The target is ubiquitin-fold modifier-conjugating enzyme 1 from Oryza sativa subsp. japonica.

Target sequence: MEGWDKGTKSVVGEIPLLSTRAGPRDGEAWRQRLKEEYRALIAYTSVNKSKDNDWFRISAANPEGTRWEGTCWYVHNLRRYEFPLQFDIPVAYPQVAPEIELPTLDGKTHKMYRGGKICLTVHFKPLWAKNCPRFGIAHALCLGLAPWLAAEVPILVDSGMVKHKDDEAAPADAAAAASGSAAAS

Starting minibinder sequence: SNEDAKSVTFLLGDMTLVVDGKTATLTYDGKVYEYEYDTDILEKAREIKSEEDAEDVLFDIMFDIIQGYPDNPSDLFDGLKEEEANSPLEVIFN

Computed backbone of the complex, before any changes:
Amino acid sequence: MEGWDKGTKSVVGEIPLLSTRAGPRDGEAWRQRLKEEYRALIAYTSVNKSKDNDWFRISAANPEGTRWEGTCWYVHNLRRYEFPLQFDIPVAYPQVAPEIELPTLDGKTHKMYRGGKICLTVHFKPLWAKNCPRFGIAHALCLGLAPWLAAEVPILVDSGMVKHKDDEAAPADAAAAASGSAAAS
Amino acid sequence: SNEDAKSVTFLLGDMTLVVDGKTATLTYDGKVYEYEYDTDILEKAREIKSEEDAEDVLFDIMFDIIQGYPDNPSDLFDGLKEEEANSPLEVIFN
Repeated sequence: MEGWDKGTKSVVGEIPLLSTRAGPRDGEAWRQRLKEEYRALIAYTSVNKSKDNDWFRISAANPEGTRWEGTCWYVHNLRRYEFPLQFDIPVAYPQVAPEIELPTLDGKTHKMYRGGKICLTVHFKPLWAKNCPRFGIAHALCLGLAPWLAAEVPILVDSGMVKHKDDEAAPADAAAAASGSAAAS
Repeated sequence: SNEDAKSVTFLLGDMTLVVDGKTATLTYDGKVYEYEYDTDILEKAREIKSEEDAEDVLFDIMFDIIQGYPDNPSDLFDGLKEEEANSPLEVIFN
């Protein structure tokens, strides 16, 4: 698993592998695949809670299980930054991985395509293909989204492109003006 | 005995699951959820030999319930984890 840190390699190994090769149009086999997806997600969140890193919540947003929505977060400088999380299951799933979207970050980093679709490392697609159908939604979150948040959120916060919700209610311009005033004083 | 039982109840803190023949009924946080199987599933509960077995049966039935609802209340798994952390799982045959 070249391109991932040691912590990610360890955690991904704790996520149950899936077995059913089925996409949204495969009827009963898709229902079986969805069951496997939820088992893997539950196991992954349990592992994360045991490591004090319960960093996302997600569920299917429709009965067909083809739209997934939730929230993720990242702690930077002792502050929790939360982002809406969404994606569709592609027609060619599980051959093709879901394209994860963080719509509130759209346009804020070059590590993102239009619509808030996160840009993953060059290592992701080969690894996904090599492990199909054994990887599922939980693996896409672990190998894709978690490292993306760790690489991008600190930069976005430190540059001022992302603000904490408490700072949005605070007079951020007044804080900047106070800093400029302190320099003048 | 569990061989004579007509229903089984899983108790986990504030979460209650009742299996009565083909029907599973989950109660949690003031809400009631139901699922109807094609066949009697009480025999699956009678095969429970350990707490791990009981946890697996509870999860499988909760998955079926969640998938049977249009709004897909999968946040019930968060409730399952919270209650597991605070309470023992009890299985009662009636």

Every structure and every change in binding described here is a computed prediction, not a measurement.

## Design 1: Lys81→Gln

Relative to the starting design, Lys81→Gln in the binder's third helix is predicted to bind better. The starting binder cannot be placed on the target with confidence, whereas this one settles into a pose in which Gln81 hydrogen-bonds to target Thr45. A neutral amide may suit this basic surface better than a positive charge, though there are no reliable earlier contacts to compare. This design becomes the running best.

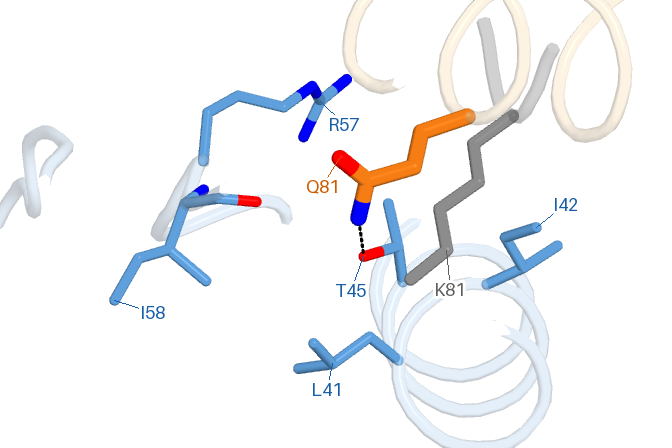
Lys81→Gln with the old binder laid onto the new pose, showing the old side chain in gray, the new one in orange, and target Leu41, Ile42, Thr45, Arg57 and Ile58 in blue. The close-ups each come from a single predicted structure, whose polar contacts are dashed; a bond that most other predictions lack is treated as absent in the text.

## Design 2: Asp56→Asn

All told, the Asp56→Asn variant probably binds the target more weakly in the prediction. Asp56, in the binder's second helix, forms a salt bridge with target Arg39, which the uncharged asparagine reduces to a hydrogen bond. Binder Asp60 also loses its bridge to that arginine, so poorer charge pairing is a plausible cause, despite a new bridge from binder Asp78 to target Arg57. Asp56 stays.

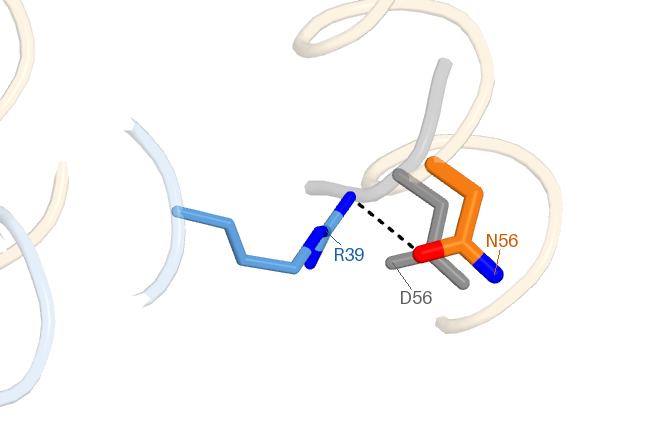
Asp56→Asn beside target Arg39.

## Design 3: Glu3→Lys/Phe59→Thr

Judged against the running best, the Glu3→Lys/Phe59→Thr variant's predicted hold on the target is far looser. Binder Glu3 lies in a loop with no lasting target contact, while Phe59 in the second helix rests against target Lys35, Tyr38, Arg39 and Ile42. The variant has no reliable pose. Losing that large nonpolar side chain seems the likelier cause, but the mutations are not tested separately. Neither is kept.

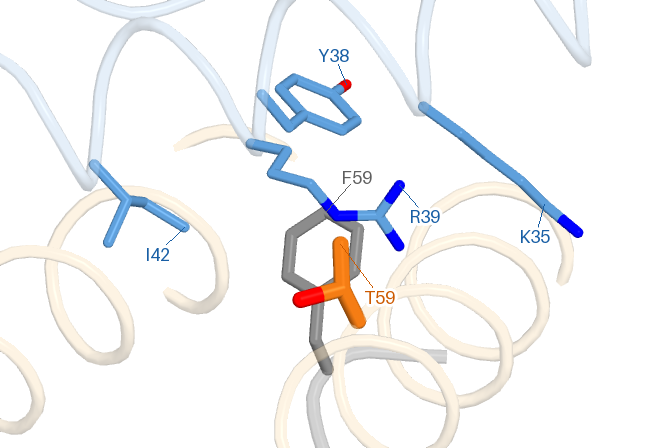
Phe59→Thr with target Lys35, Tyr38, Arg39 and Ile42.

## Design 4: Pro73→Tyr

Incorporating Pro73→Tyr is expected to reduce affinity. The proline, in the loop before the binder's third helix, only grazes target Ala60, yet with tyrosine the complex is no longer modelled confidently. So faint a contact explains little; the loop may need proline's rigidity or lack room for an aromatic ring. Pro73 stays.

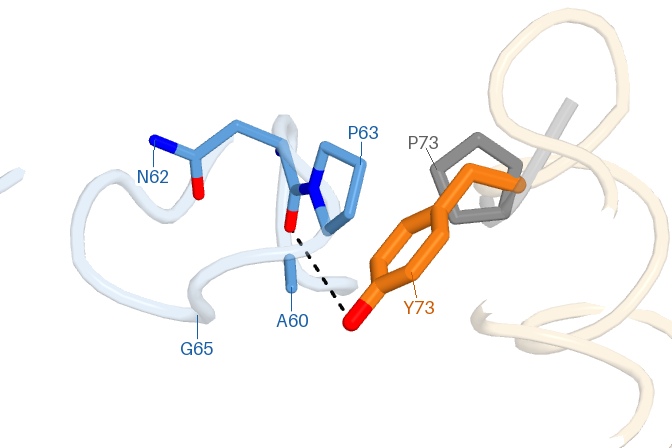
Pro73→Tyr near target Ala60, Asn62, Pro63 and Gly65.

## Design 5: Phe77→Val

Relative to the running best, the prediction is that Phe77→Val probably binds worse. From the binder's third helix, Phe77 reaches Tyr38, Leu41 and Ile42 on a target helix and Ile58 and Ser59 on a target strand. Valine retains only Tyr38 and Ser59, suggesting that it is too short to fill this largely hydrophobic site. Binder Ala85 and Asn86 also let go of target Lys49. The mutation is dropped.

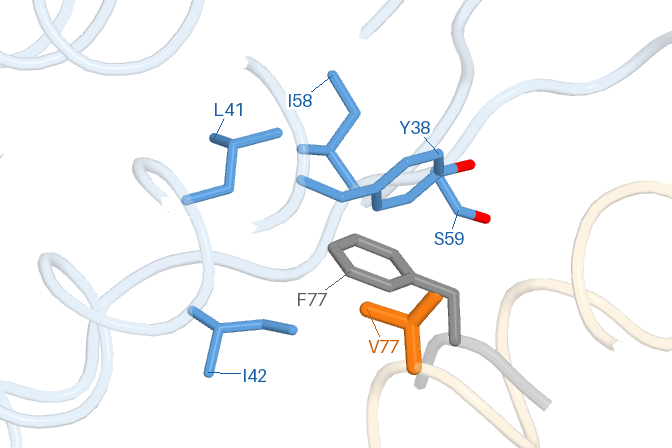
Phe77→Val among target Tyr38, Leu41, Ile42, Ile58 and Ser59.

## Design 6: Met15→Phe

All told, the Met15→Phe variant is predicted to bind about as well as the running best. Position 15 is on the binder's second strand, and neither side chain engages the target consistently. Some contacts lapse elsewhere, including the salt bridge from binder Asp60 to target Lys35, at no evident cost. Met15 is retained.

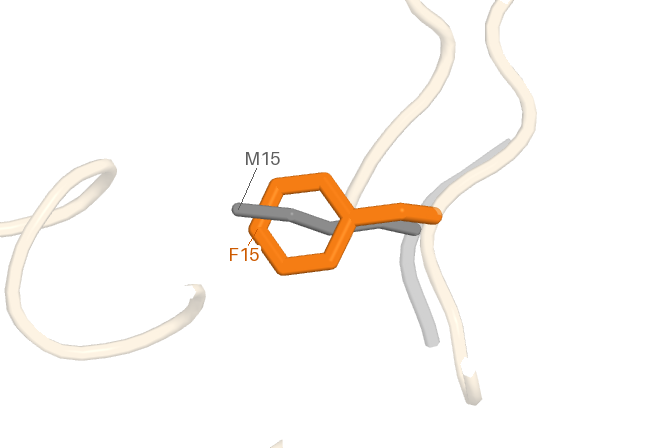
Met15→Phe, with no target residue near enough to be drawn.

## Design 7: Gln81→Met

Judged against the running best, the Gln81→Met variant's modelled hold is neither clearly firmer nor looser. The hydrogen bond to target Thr45 gives way to packing against Thr45 and Ile42. Binder Ile66 gains contact with target Tyr38, while polar links to target Arg39 and Lys49 disappear. The added packing may roughly offset the lost polar interactions. Gln81 stays.

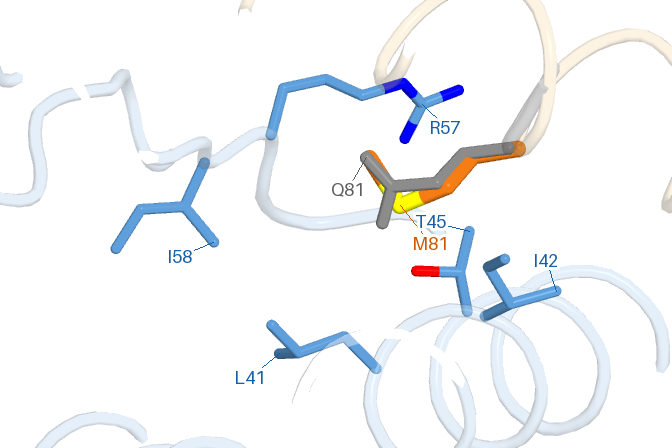
Gln81→Met with target Leu41, Ile42, Thr45, Arg57 and Ile58.

## Design 8: Glu52→Gln/Asp78→Leu

Incorporating Glu52→Gln/Asp78→Leu is predicted to boost affinity greatly. Position 52, in the binder's second helix, has no stable target contact before or after. In the third helix, Asp78 only brushes target Ile58 and Ser59, whereas leucine lies against both and against Arg57. Binder Gln81 now also meets Arg57 and hydrogen-bonds to the Ile58 backbone.

Leucine plausibly covers this target strand without the cost of stripping water from a carboxylate, although its contribution cannot be separated from that of Gln52. Both mutations enter the running best.

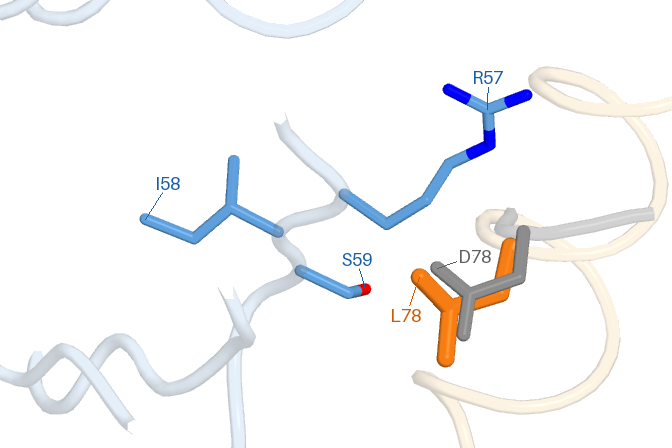
Asp78→Leu alongside target Arg57, Ile58 and Ser59.

## Design 9: Asp56→Gln/Pro70→Ile

Relative to the running best, Asp56→Gln/Pro70→Ile is computed to bind about the same. The pose, however, changes. Binder residue 56 leaves its salt bridge with target Arg39 to touch target Leu34 and hydrogen-bond to Arg31 and the Pro63 backbone. The binder's loop residue 70 rests on Pro63 as proline but finds no regular partner as isoleucine. With the binder sitting differently, the tie says little about either mutation in the earlier pose. Neither is carried forward.

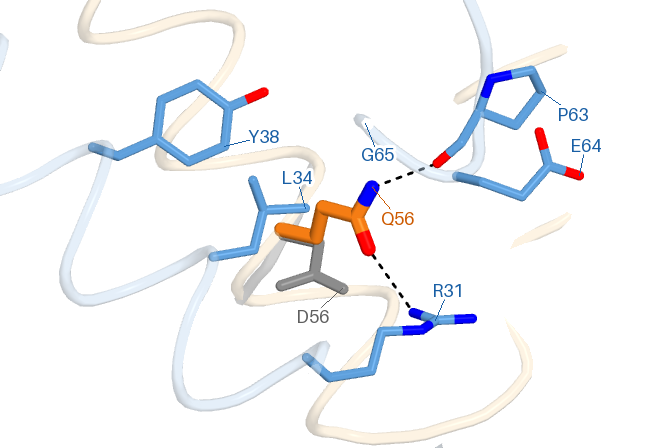
Asp56→Gln with the old binder laid onto the new pose, near target residues including Arg31, Leu34, Tyr38 and Pro63.

## Design 10: Leu78→Glu/Gln81→Met

All told, the Leu78→Glu/Gln81→Met variant is predicted to bind more weakly. Binder Glu78 touches target Ser59 but gives up leucine's contacts with Arg57 and Ile58. Binder Met81 leans on target Thr45 and Phe56, without glutamine's hydrogen bonds to Thr45 and the Ile58 backbone. Methionine makes little difference in design 7, which hints at Glu78 as the cause, but that comparison predates the bond to Ile58, so both may contribute. The pair is discarded.

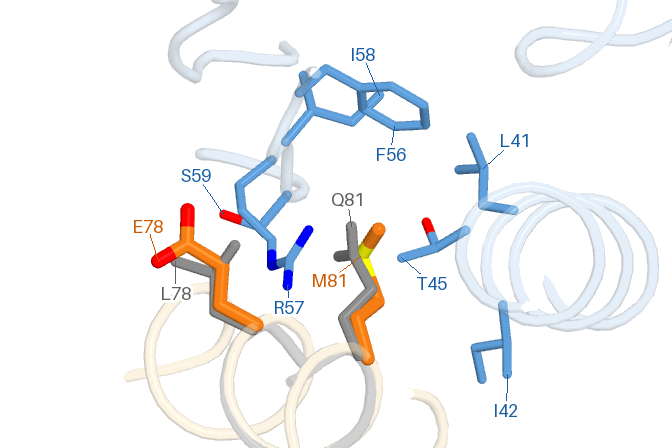
Leu78→Glu/Gln81→Met with target residues including Thr45, Phe56, Arg57, Ile58 and Ser59.

## Design 11: Phe77→Thr

Judged against the running best, the Phe77→Thr variant's computed hold is much looser. Threonine still touches target Tyr38 and Ser59 and adds a hydrogen bond to Ser59, but no longer reaches Leu41 or Ile42. The salt bridge from binder Asp64 to target Arg31 also goes. A hydrogen bond appears to be poor compensation for the ring's hydrophobic packing. Phe77 stays.

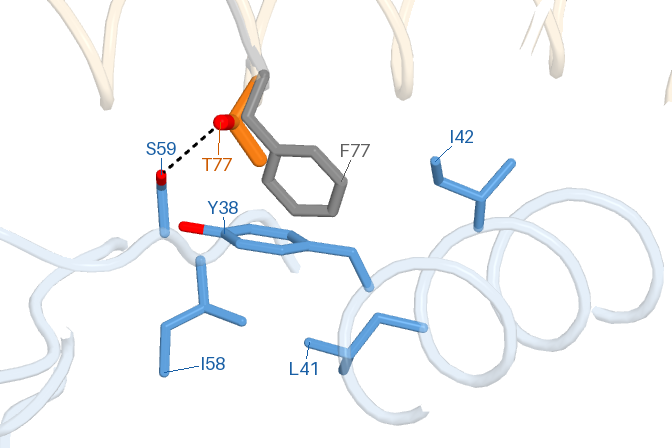
Phe77→Thr among target Tyr38, Leu41, Ile42, Ile58 and Ser59.

## Design 12: Gln81→Ile

Incorporating Gln81→Ile is expected to lower affinity. Glutamine lies against target Ile42 and Arg57 and hydrogen-bonds to Thr45 and the Ile58 backbone; isoleucine offers only packing against Ile42 and Thr45. Binder Leu78 also slips off target Ile58 and Ser59, and binder Asp60 loses its bridge to target Arg39. The shorter, branched side chain may be unable to span the gap between the target's helix and strand. Gln81 is retained.

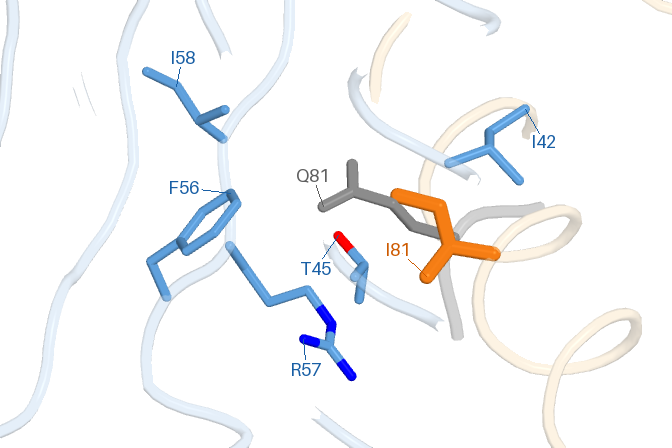
Gln81→Ile with target Ile42, Thr45, Phe56, Arg57 and Ile58.

## Design 13: Phe59→Ile

Relative to the running best, Phe59→Ile is predicted to bind slightly better. The binder's phenylalanine covers target Lys35, Tyr38 and Arg39, while isoleucine sits against Arg39 and Ile42. Further along, binder Glu84 gains contact with target Ser46, and both Glu84 and binder Ser87 form backbone hydrogen bonds to target Lys49. A smaller but still hydrophobic side chain may let the binder seat a little more favorably. This design becomes the running best.

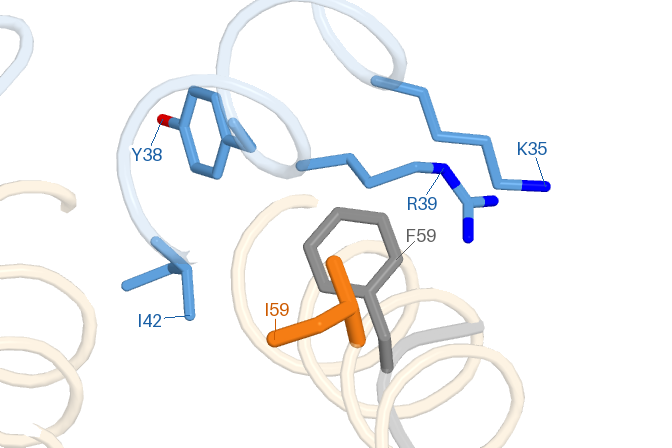
Phe59→Ile with target Lys35, Tyr38, Arg39 and Ile42.

## Design 14: Ile59→Glu

All told, the Ile59→Glu variant is modelled as binding far more weakly. Glutamate gains a salt bridge with target Arg39 but loses contact with Ile42. Its neighbors rearrange: binder Asp64 replaces Asp60 as the partner of target Lys35, and binder Phe63 leaves target Arg31 and picks up Arg39 and Ile42. Partly burying a charge here probably costs more than the bridge returns. Ile59 stays.

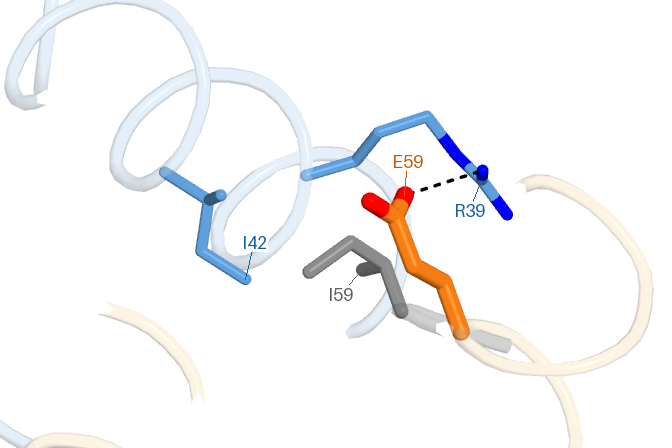
Ile59→Glu beside target Arg39 and Ile42.

## Design 15: Phe77→His

Judged against the running best, the Phe77→His variant's predicted hold is looser. Histidine preserves the contacts with target Tyr38, Leu41, Ile42 and Ser59, and adds hydrogen bonds to Ser59 and the Tyr38 backbone, so the local contacts alone do not explain the loss. The polar ring may be costlier to bury. Shifts elsewhere may also matter, as binder Gln81 leaves target Arg57 and binder Glu84 leaves target Ser46 and Lys49. The mutation is not kept.

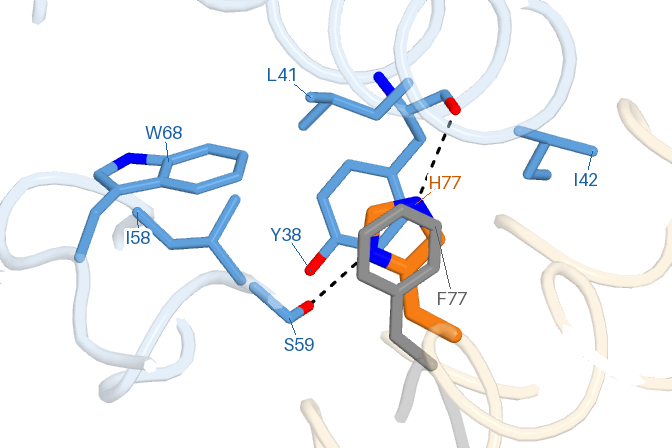
Phe77→His among target Tyr38, Leu41, Ile42, Ile58, Ser59 and Trp68.

## Design 16: Ser87→His

Incorporating Ser87→His is not expected to alter affinity appreciably. This binder loop residue makes a backbone hydrogen bond to target Lys49 in both versions, which likely explains why the side chain matters little. Elsewhere, binder Gln67 gains a hydrogen bond to target Arg31, while binder Asp60 parts from target Lys35. Ser87 stays.

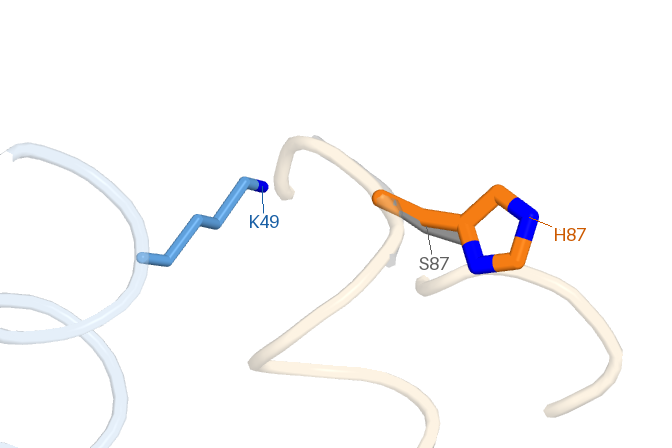
Ser87→His beside target Lys49.

## Design 17: Ile66→Lys

Relative to the running best, Ile66→Lys is predicted to bind far worse. Ile66, in the binder's second helix, rests on target Tyr38. Lysine keeps that contact and adds a hydrogen bond to the backbone of target Ala60, but binder Ile59 loses target Ile42, and binder Glu84 loses target Ser46 and Lys49. Placing a positive charge at a nonpolar contact on an already basic surface may account for the size of the drop. Ile66 is retained.

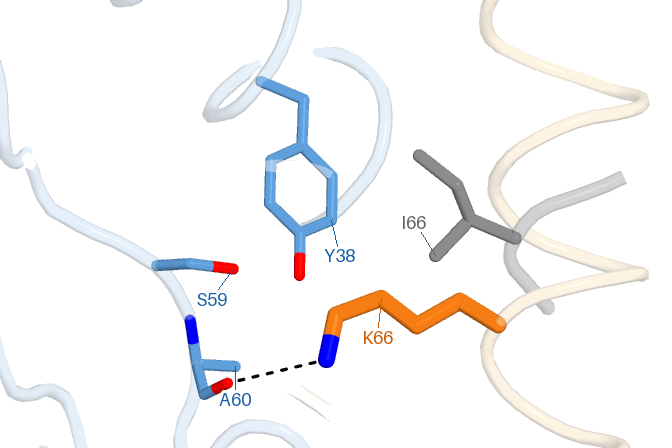
Ile66→Lys with target Tyr38, Ser59 and Ala60.

## Design 18: Glu51→Ala/Glu84→Met

All told, the Glu51→Ala/Glu84→Met variant is computed to bind much like the running best. Position 51, in the binder's second helix, has no persistent target contact either way. In the third helix, Met84 keeps glutamate's contact with target Ile42 but not those with Ser46 and Lys49. Binder Ala85 takes over from Ser87 in making a backbone hydrogen bond to Lys49, suggesting an adaptable edge of the interface. Neither mutation is kept.

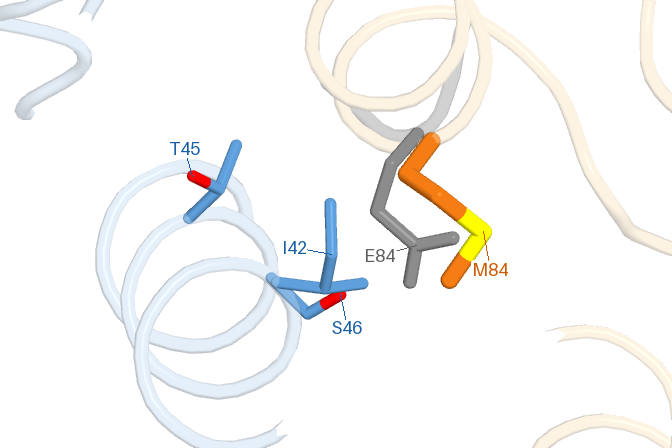
Glu84→Met with target Ile42, Thr45 and Ser46.

## Design 19: Phe77→Ile/Glu84→Tyr

Judged against the running best, the Phe77→Ile/Glu84→Tyr variant's modelled hold is far looser. Binder Ile77 touches target Tyr38 and Ser59 but misses Leu41 and Ile42, and binder Tyr84 retains only target Ile42. Binder Ile59 and Asp60 also lose target Ile42 and Lys35, respectively. The lost reach at position 77 echoes valine and threonine and is a likely contributor, though the tyrosine's share is unknown. Both mutations are dropped.

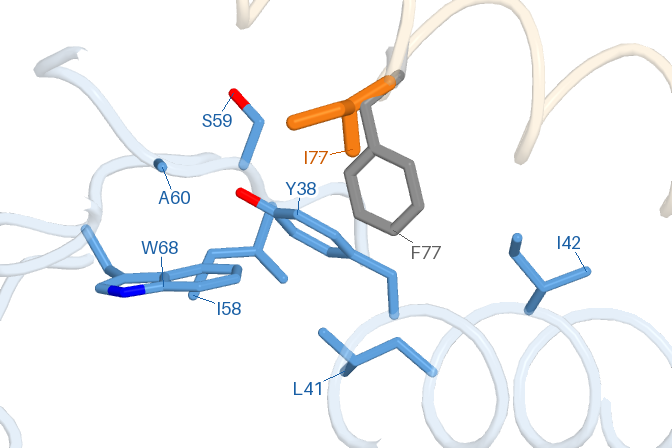
Phe77→Ile among target residues including Tyr38, Leu41, Ile42, Ser59 and Trp68.

## The best design

The overall best is design 13, which carries Glu52→Gln/Phe59→Ile/Asp78→Leu/Lys81→Gln. Its interface is modelled with confidence, and it is predicted to bind far better than the start.

Final sequence: SNEDAKSVTFLLGDMTLVVDGKTATLTYDGKVYEYEYDTDILEKAREIKSEQDAEDVLIDIMFDIIQGYPDNPSDLFLGLQEEEANSPLEVIFN

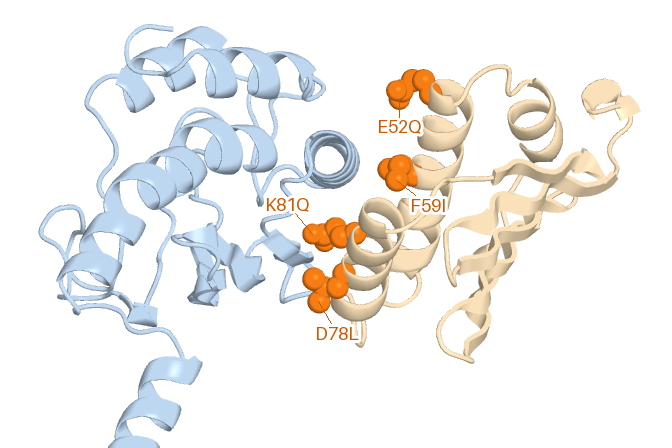
The whole final complex, with the target in pale blue, the binder in pale orange and the side chains that differ from the start as orange spheres.

## What this target wants from a binder

The predictions favor a hydrophobic center over target Tyr38, Leu41 and Ile42, supplied by the binder's second and third helices. Binder position 77 does best with phenylalanine, a large nonpolar ring that spans the target's helix and strand. Position 59 favors a hydrophobic residue, with isoleucine slightly ahead of phenylalanine, and position 66 strongly prefers isoleucine to lysine. Binder Phe63 and Leu80 complete the patch, though neither is varied.

Along the target strand from Arg57 to Ser59, the favored pairing is a nonpolar leucine at binder position 78, introduced together with Gln52, and a glutamine at 81 that can hydrogen-bond to the strand's backbone. Around the center, acidic binder residues meet basic target ones: Asp60 pairs with Lys35 and Arg39, Asp64 with Arg31, and Glu82 with Arg57. Binder Pro73 is worth keeping, and probably Asp56 too, while positions 15 and 87 tolerate the mutations tried, as does the pair Glu51→Ala/Glu84→Met.

The predictions disfavor smaller or more polar residues at binder position 77, glutamate at 59, lysine at 66, lysine or isoleucine at 81, and possibly acidic residues at 78. At positions 59, 66 and 77, a new hydrogen bond or salt bridge does not make up, in predicted binding, for the nonpolar side chain it replaces.